The target is the yeast cell wall synthesis Kre9/Knh1-like N-terminal domain-containing protein from Aspergillus.

Target sequence: MRFTLACLAALASSAAAYMVNAPMTGDQVPIQAGTIITWSAVDTDQPTFDLWLVNMRHFEPYARQIGQGINRDAQTYRVQGVSGVPPNTGYQFNFVRHGADANEAKERPLAQSGDFTVYGEGTV

Starting nanobody, numbered sequentially along its chain: EVQLVESGGGLVQPGRSLTLSCAASGFTSSNPPMGWYRQAPGKQRELVAAIVGETLEYADSVKGRFTISRDNAKNSIYLQMNSLRPEDTALYYCAARESYSAKLYWGQGTQVTVSS

Predicted structure:
């Protein structure tokens, strides 16, 4: 009884269901020229989120906010004009609660895209 | 508790070689990101080399001369320093983090002095 009630309460509090559908693992993303993020969500997910570009595969982790207050129900968002991103593998888009700082954005996202590669302009 | 123990520092002549070692314990991650920083007197601490999974990183000033390697069984990393120069003189620190975290843990440092 006591453990069962605690487990049900914990599961209810963590029922968020944001899912990032693109980019997918292995995608090549022209982040300066532009890319499209797509996702699915449910009515109980937070109605807005902030968007971060993250890479935990570098020794010094990369984290940069690239959008804020994005509407859950739009289900698509265009990212463009993001310069200064070192070309590499292991990048993800993290969806985080509105107003999160960089540590929360790296460590406790609501959802993440697949691992994608960022390449520079002029790369084929 | 996380611990990082460096060894292998010393005084060497220019052009010679030295190997630094760092043993890690207390991490939750099985192969935590690990690396070497150095700090010369009056300068900022700088990343020298790192291993994250299979990815290797080197500072431009040491590429071709230094090689980082890992022994996963011992949770240890090594820095092979070849063709040492006086400007490589510094206190060398082992650093590591959990795979999921940005928090760096630091060793106490080991001195490398390159002088004729």
């Amino acid at each position: 009884m006591r453990f069962t009630l605690a487990c049900l309460a914990a599961l209810a509090s963590s029922a968020a269901a944001y899912m990032v559908n693109a980019p997918m693992t292995g995608d090549q993303v022209p982040i300066q020229a532009g890319t499209i993020i797509t996702w699915s969500a449910v009515d109980t997910d937070q109605p807005t989120f902030d968007l971060w570009l993250v890479n935990m595969r570098h020794f010094e982790p990369y984290a940069r906010q690239i959008g804020q207050g994005i509407n859950r129900d739009a289900q698509t968002y265009r990212v463009q004009g993001v310069s200064g991103v070192p070309p590499n593998t292991g990048y993800q888009f993290n969806f985080v609660r509105h107003g999160a700082d960089a540590n929360e954005a790296k460590e406790r996202p609501l959802a993440q895209s697949g691992d994608f590669t960022v390449y520079g302009e002029g790369t084929v | 508790e996380v611990q990082l123990v460096e060894s292998g520092g010393g005084l060497v002549q220019p052009g010679r070689s030295l190997t630094l070692s760092c043993a890690a314990s207390g991490f939750t991650s099985s192969n935590p990101p690990m690396g070497w920083y150095r700090q010369a007197p009056g300068k900022q601490r700088e990343l020298v080399a790192a291993i994250v999974g299979e990815t290797l990183e080197y500072a431009d000033s040491v590429k071709g001369r230094f090689t980082i390697s890992r022994d996963n069984a011992k949770n240890s990393i090594y820095l092979q320093m070849n063709s040492l120069r006086p400007e490589d003189t510094a206190l060398y620190y082992c650093a590591a983090r959990e795979s999921y975290s940005a928090k760096l843990y630091w060793g106490q440092g080991t001195q490398v002095t390159v002088s004729s």

All structures and effects on binding here are computed predictions, not measurements.

What happens if the binder's Met34 goes to Phe and Arg97 to Val? The step is predicted to be very harmful, leaving no reliable binding pose. Met34 only grazes target Phe59, whereas Arg97, in CDR3, hydrogen-bonds to the backbone of target Met56, His58 and Phe59 and rests against Pro61. Valine's side chain cannot make those bonds, a likely cause, though neither replacement is tested alone.

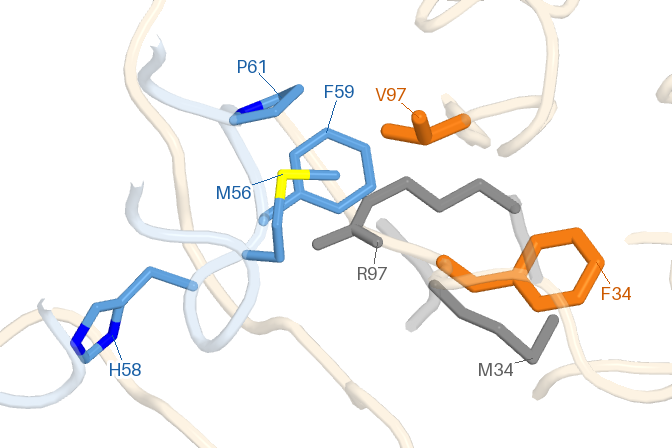
Arg97 to Val and Met34 to Phe, old side chains gray and new orange, with target Met56, His58, Phe59 and Pro61 in blue. In every panel, a dashed line is a polar contact in that particular model; some don't hold up in repeat predictions, and the text doesn't count them.

How does Ala102 to Val, in the binder's CDR3, fare? It is expected to enhance affinity and becomes the incumbent, the design that subsequent steps modify. Alanine touches target Pro61 and Lys106; valine lies against the helical Lys106 and Glu107, and its backbone hydrogen-bonds to Glu107. A compact, branched side chain apparently suits this helix, outweighing the loss of binder Val52's packing and Glu57's hydrogen bond with target His58.

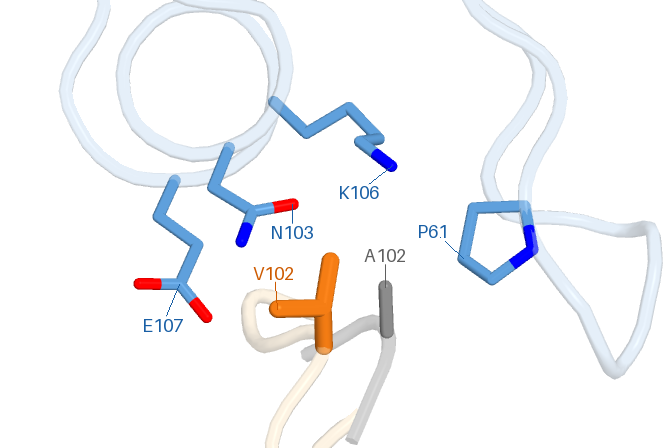
Ala102 to Val beside target Pro61, Asn103, Lys106 and Glu107.

What about binder Val52 to Ile with Val102 to Ala? A large reduction in affinity is expected, and no dependable complex emerges. Since Ala102 merely restores the starting residue, suspicion falls on isoleucine, which may crowd the spot where CDR2's Val52 meets target Arg57 and Phe59.

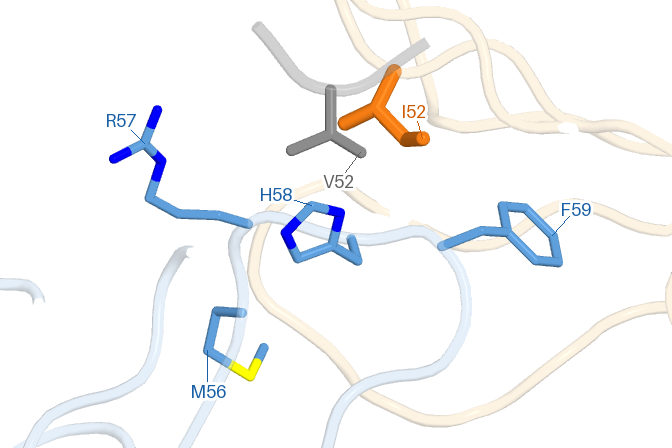
Val52 to Ile near target Arg57, His58 and Phe59.

What if the binder takes Glu57 to Gln and Val102 to Lys? The pair is predicted to be very harmful. Gln57 keeps the bond to target Phe59's backbone and adds contact with His58, but Lys102 leaves the target helix for Pro61, perhaps repelled by Lys106. Hydrogen bonds from binder Arg97 to target Met56 and binder Ser101 to target Glu107 also disappear.

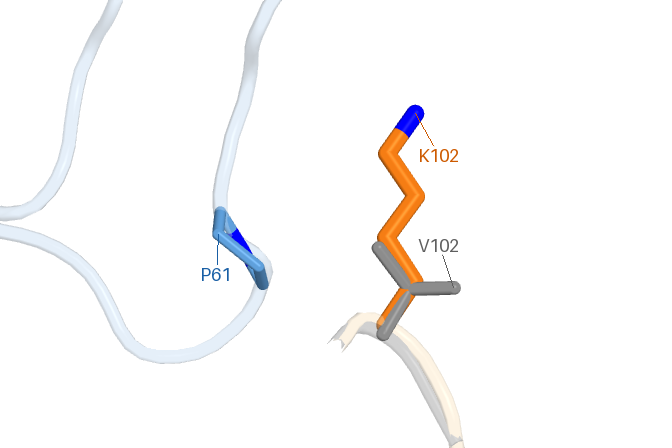
Val102 to Lys beside target Pro61.

How does the binder respond to Gly35 to Trp and Ser101 to Arg? Predicted affinity falls sharply, and the binder cannot be placed with confidence. Gly35 only brushes target Phe59 and may have no room for an indole ring, while arginine removes the small hydroxyl side chain where Ser101 bonds to target Glu107. Either could be responsible.

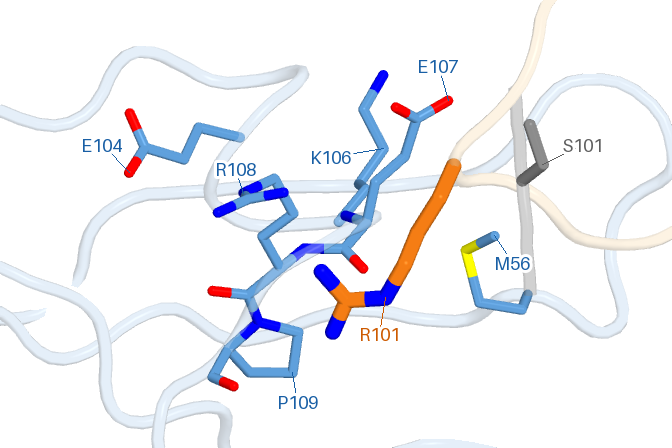
Ser101 to Arg near target Lys106, Glu107 and Arg108.

What follows from binder Val52 to Glu and Arg97 to Ser? This step is expected to reduce affinity greatly, with no credible pose. Glutamate brings charge to a nonpolar contact with target Phe59, and serine is probably too short to reach the target backbone as arginine does.

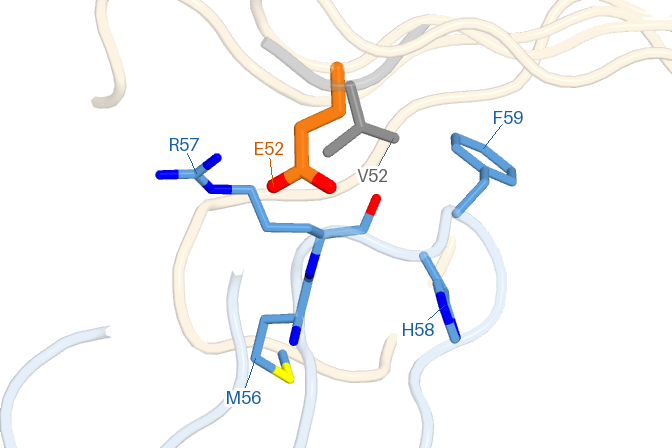
Val52 to Glu near target Arg57, His58 and Phe59.

And binder Val52 to Phe with Val102 to Leu? Together they are predicted to be very harmful, and the pose becomes uncertain. Both valines grow, one facing target Arg57 and Phe59, the other Lys106 and Glu107. Both positions stay hydrophobic, so shape is the likelier problem.

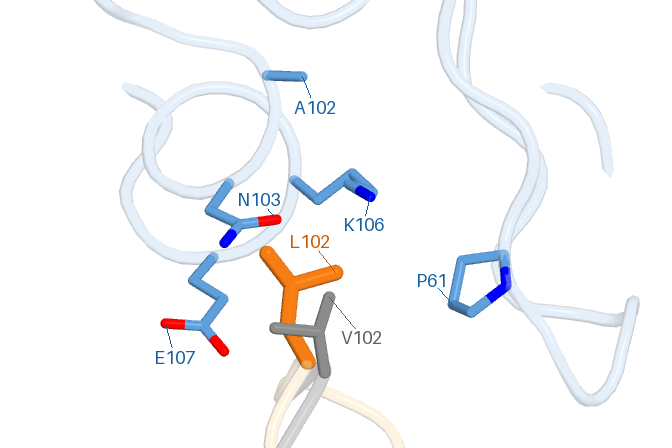
Val102 to Leu near target Pro61, Lys106 and Glu107.

What do binder Pro32 to Lys and Val102 to Leu do? Affinity is expected to drop steeply. Position 32 has no lasting target contact either way. Leu102 touches target Pro61 and Lys106 but lets go of Glu107, to which binder Ser101 also loses its bond. New contacts with target Glu60 and His58 apparently cannot compensate.

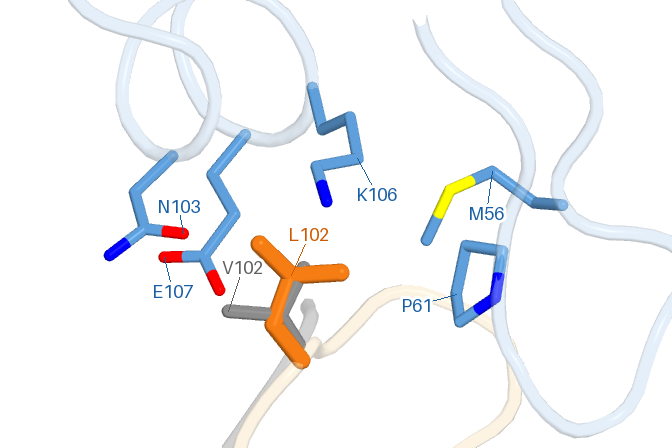
Val102 to Leu among target Pro61, Asn103, Lys106 and Glu107.

What if Val102 to Leu instead accompanies binder Tyr100 to Phe? This too is predicted to be very harmful. Either ring at 100 only skims target Met56, Lys106 and Glu107. Leucine again trades target Glu107 for Pro61, a plausible cause, although binder Glu57 gains contact with target His58.

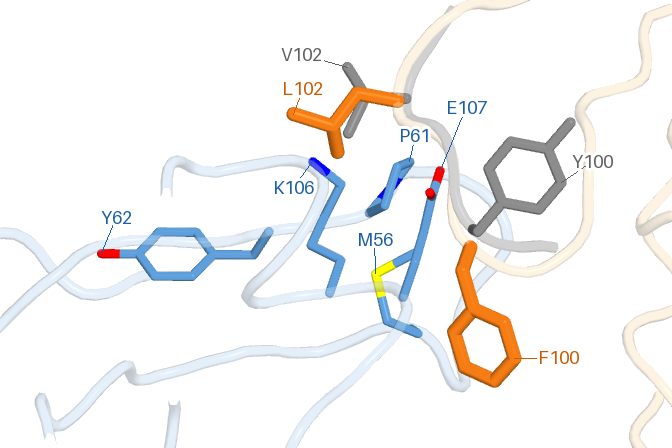
Val102 to Leu and Tyr100 to Phe near target Met56, Pro61, Lys106 and Glu107.

How do binder Glu54 to Asp and Val102 to Ala compare with the incumbent? They are expected to reduce affinity. Neither acid at 54 steadily engages the target. Ala102 keeps the backbone bond to target Glu107 but lacks valine's packing, and binder Ser101 loses its bond there, suggesting that alanine underfills the site.

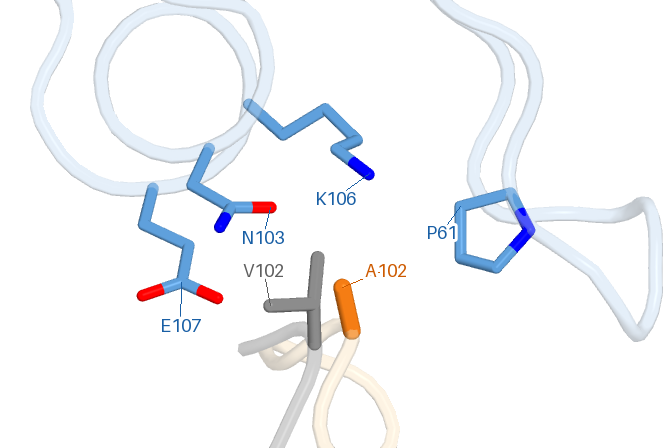
Val102 to Ala beside target Pro61, Asn103, Lys106 and Glu107.

What comes of binder Glu98 to Gly with Val102 to Leu? The predicted harm is large. Position 98 has no consistent target contact, though glycine could loosen CDR3. Leu102 again settles on target Pro61 and Lys106, and added contacts with His58 do not rescue it. The recurring pattern implicates leucine without isolating it.

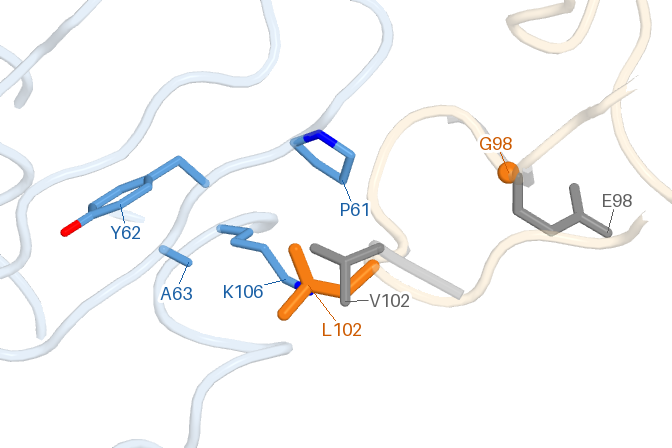
Val102 to Leu and Glu98 to Gly, with target Pro61, Tyr62, Ala63 and Lys106.

What does Ala95 to Phe do to the binder? It is predicted to be harmful. Both side chains touch target Phe59, but with the ring present, binder Pro33 loses that residue and binder Tyr37 loses its hydrogen bond to target Glu60. Although binder Val52 regains target His58, the bulk seems to disturb the pocket around Phe59.

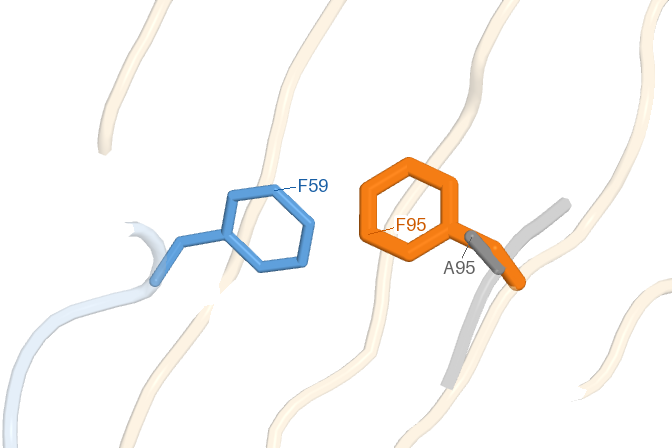
Ala95 to Phe beside target Phe59.

And Ala50 to Tyr, in the binder's CDR2? This replacement is predicted to be harmless, with no clear gain, so the incumbent stays. Tyrosine contacts target Phe59 as alanine does, while binder Glu57 loses its bond to that residue's backbone. This side of the pocket appears more accommodating.

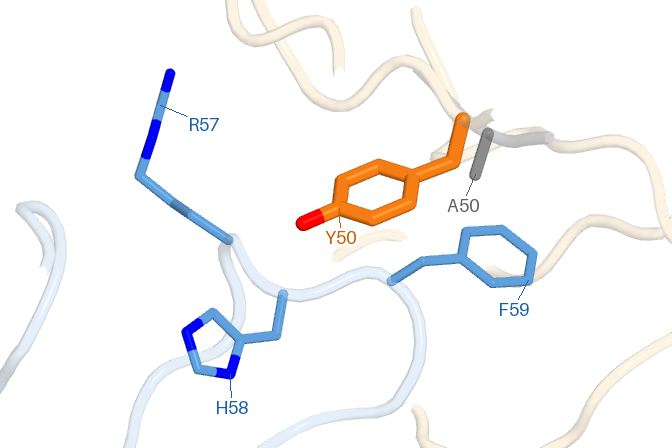
Ala50 to Tyr near target Arg57, His58 and Phe59.

What results from binder Ser99 to Phe and Tyr100 to Lys? The step is predicted to be helpful, and both replacements enter the incumbent. Serine scarcely reaches target Met56, whereas phenylalanine lies against Met56 and Arg57. Lys100, like the tyrosine, makes only glancing contacts. An aromatic ring suits methionine and the arginine side chain, making Phe99 the likelier contributor, though the two effects are not separated.

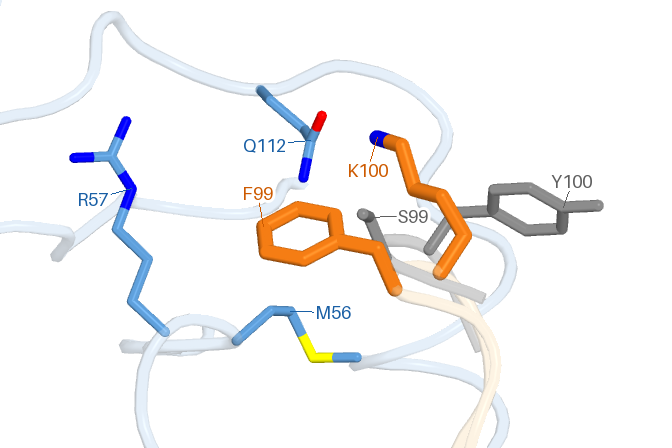
Tyr100 to Lys and Ser99 to Phe near target Met56, Arg57 and Gln112.

What does binder Glu54 to Asp do alone? Predicted affinity is essentially unchanged, and the incumbent keeps glutamate. Neither residue holds a target contact, which suggests that Ala102 caused the loss when the two were paired.

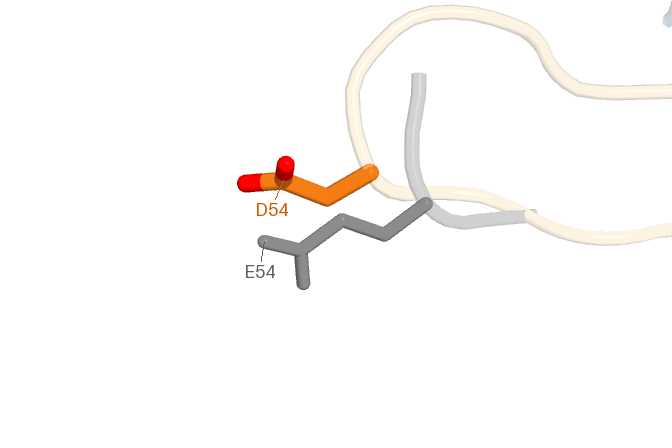
Glu54 to Asp, with no target residue close enough to draw.

How about binder Asn31 to Asp with Glu57 to Tyr? The pair is expected to enhance affinity and is carried forward. Neither new residue steadily contacts the target. Glu57's bond to the backbone of target Phe59 goes, while the binder's framework Leu47 gains contact with target Glu60. These contacts do not clearly explain the gain.

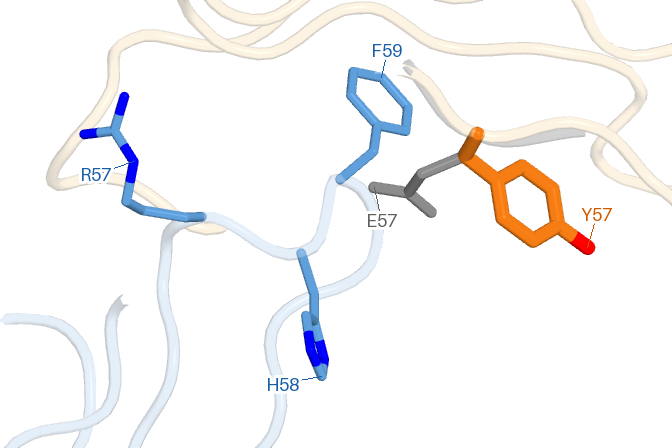
Glu57 to Tyr near target Arg57, His58 and Phe59.

What if the binder takes Phe99 to Trp and Lys100 to Phe? Reduced affinity is expected. Trp99 retains target Arg57 but loses Met56, and Phe100 remains at the fringe. The larger ring may fit less well, though removing lysine's charge could also matter.

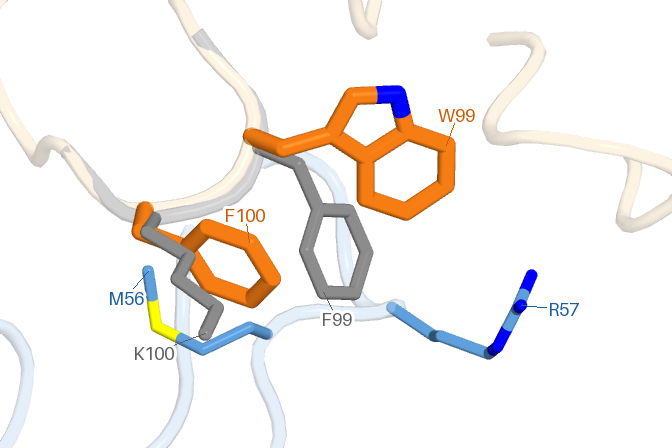
Lys100 to Phe and Phe99 to Trp near target Met56 and Arg57.

What is the effect of binder Arg97 to Phe? On its own it is predicted to be very harmful, leaving no trustworthy pose. A phenyl ring cannot donate hydrogen bonds to the backbone of target Met56, His58 and Phe59, which supports reading arginine as an anchor.

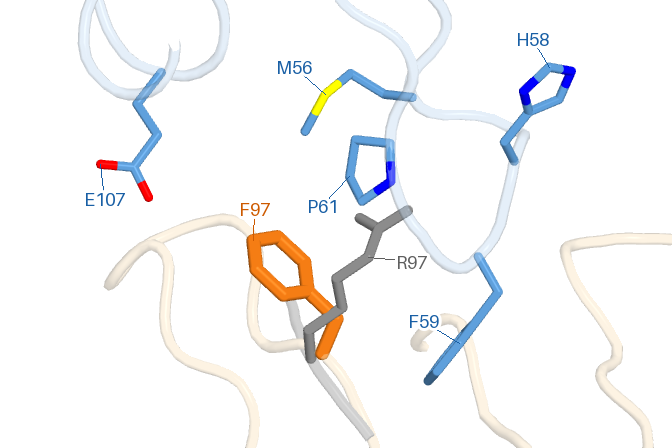
Arg97 to Phe near target Met56, His58, Phe59 and Pro61.

The best design combines Asn31 to Asp, Glu57 to Tyr, Ser99 to Phe, Tyr100 to Lys and Ala102 to Val. Its interface is confidently modelled, and it is predicted to bind far better than the starting nanobody.

Final sequence: EVQLVESGGGLVQPGRSLTLSCAASGFTSSDPPMGWYRQAPGKQRELVAAIVGETLYYADSVKGRFTISRDNAKNSIYLQMNSLRPEDTALYYCAAREFKSVKLYWGQGTQVTVSS

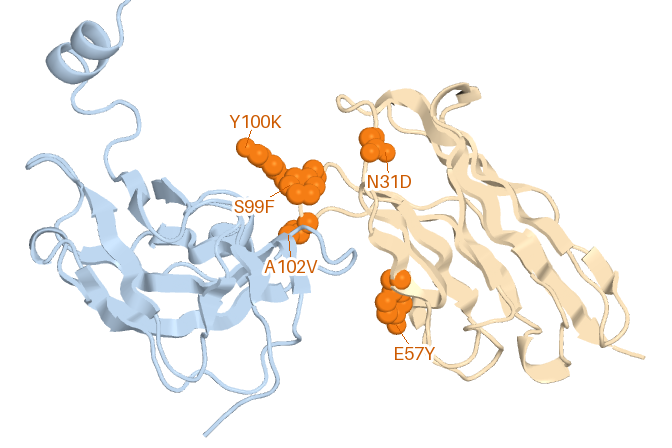
The final complex, target pale blue and binder pale orange, with side chains that differ from the start as orange spheres.

The predictions favor a binder that surrounds target Phe59 with a largely nonpolar pocket of Pro33, Tyr37, Leu47, Ala50, Val52 and Leu104, with Tyr37 also hydrogen-bonding to target Glu60. They favor arginine at binder position 97 to hold that loop's backbone and, less certainly, phenylalanine at 99 against target Met56 and Arg57. At the target helix, they favor binder Ser101 bonding to Glu107 and binder Val102 fitting against Asn103, Lys106 and Glu107.

They argue against replacing the binder's Arg97, putting a ring at 95, or giving 102 a smaller, longer or positively charged side chain. Every step that alters binder Val52 also fares badly, though always with a second replacement. Tyrosine at 50 and aspartate at 54 appear tolerated, without predicted benefit.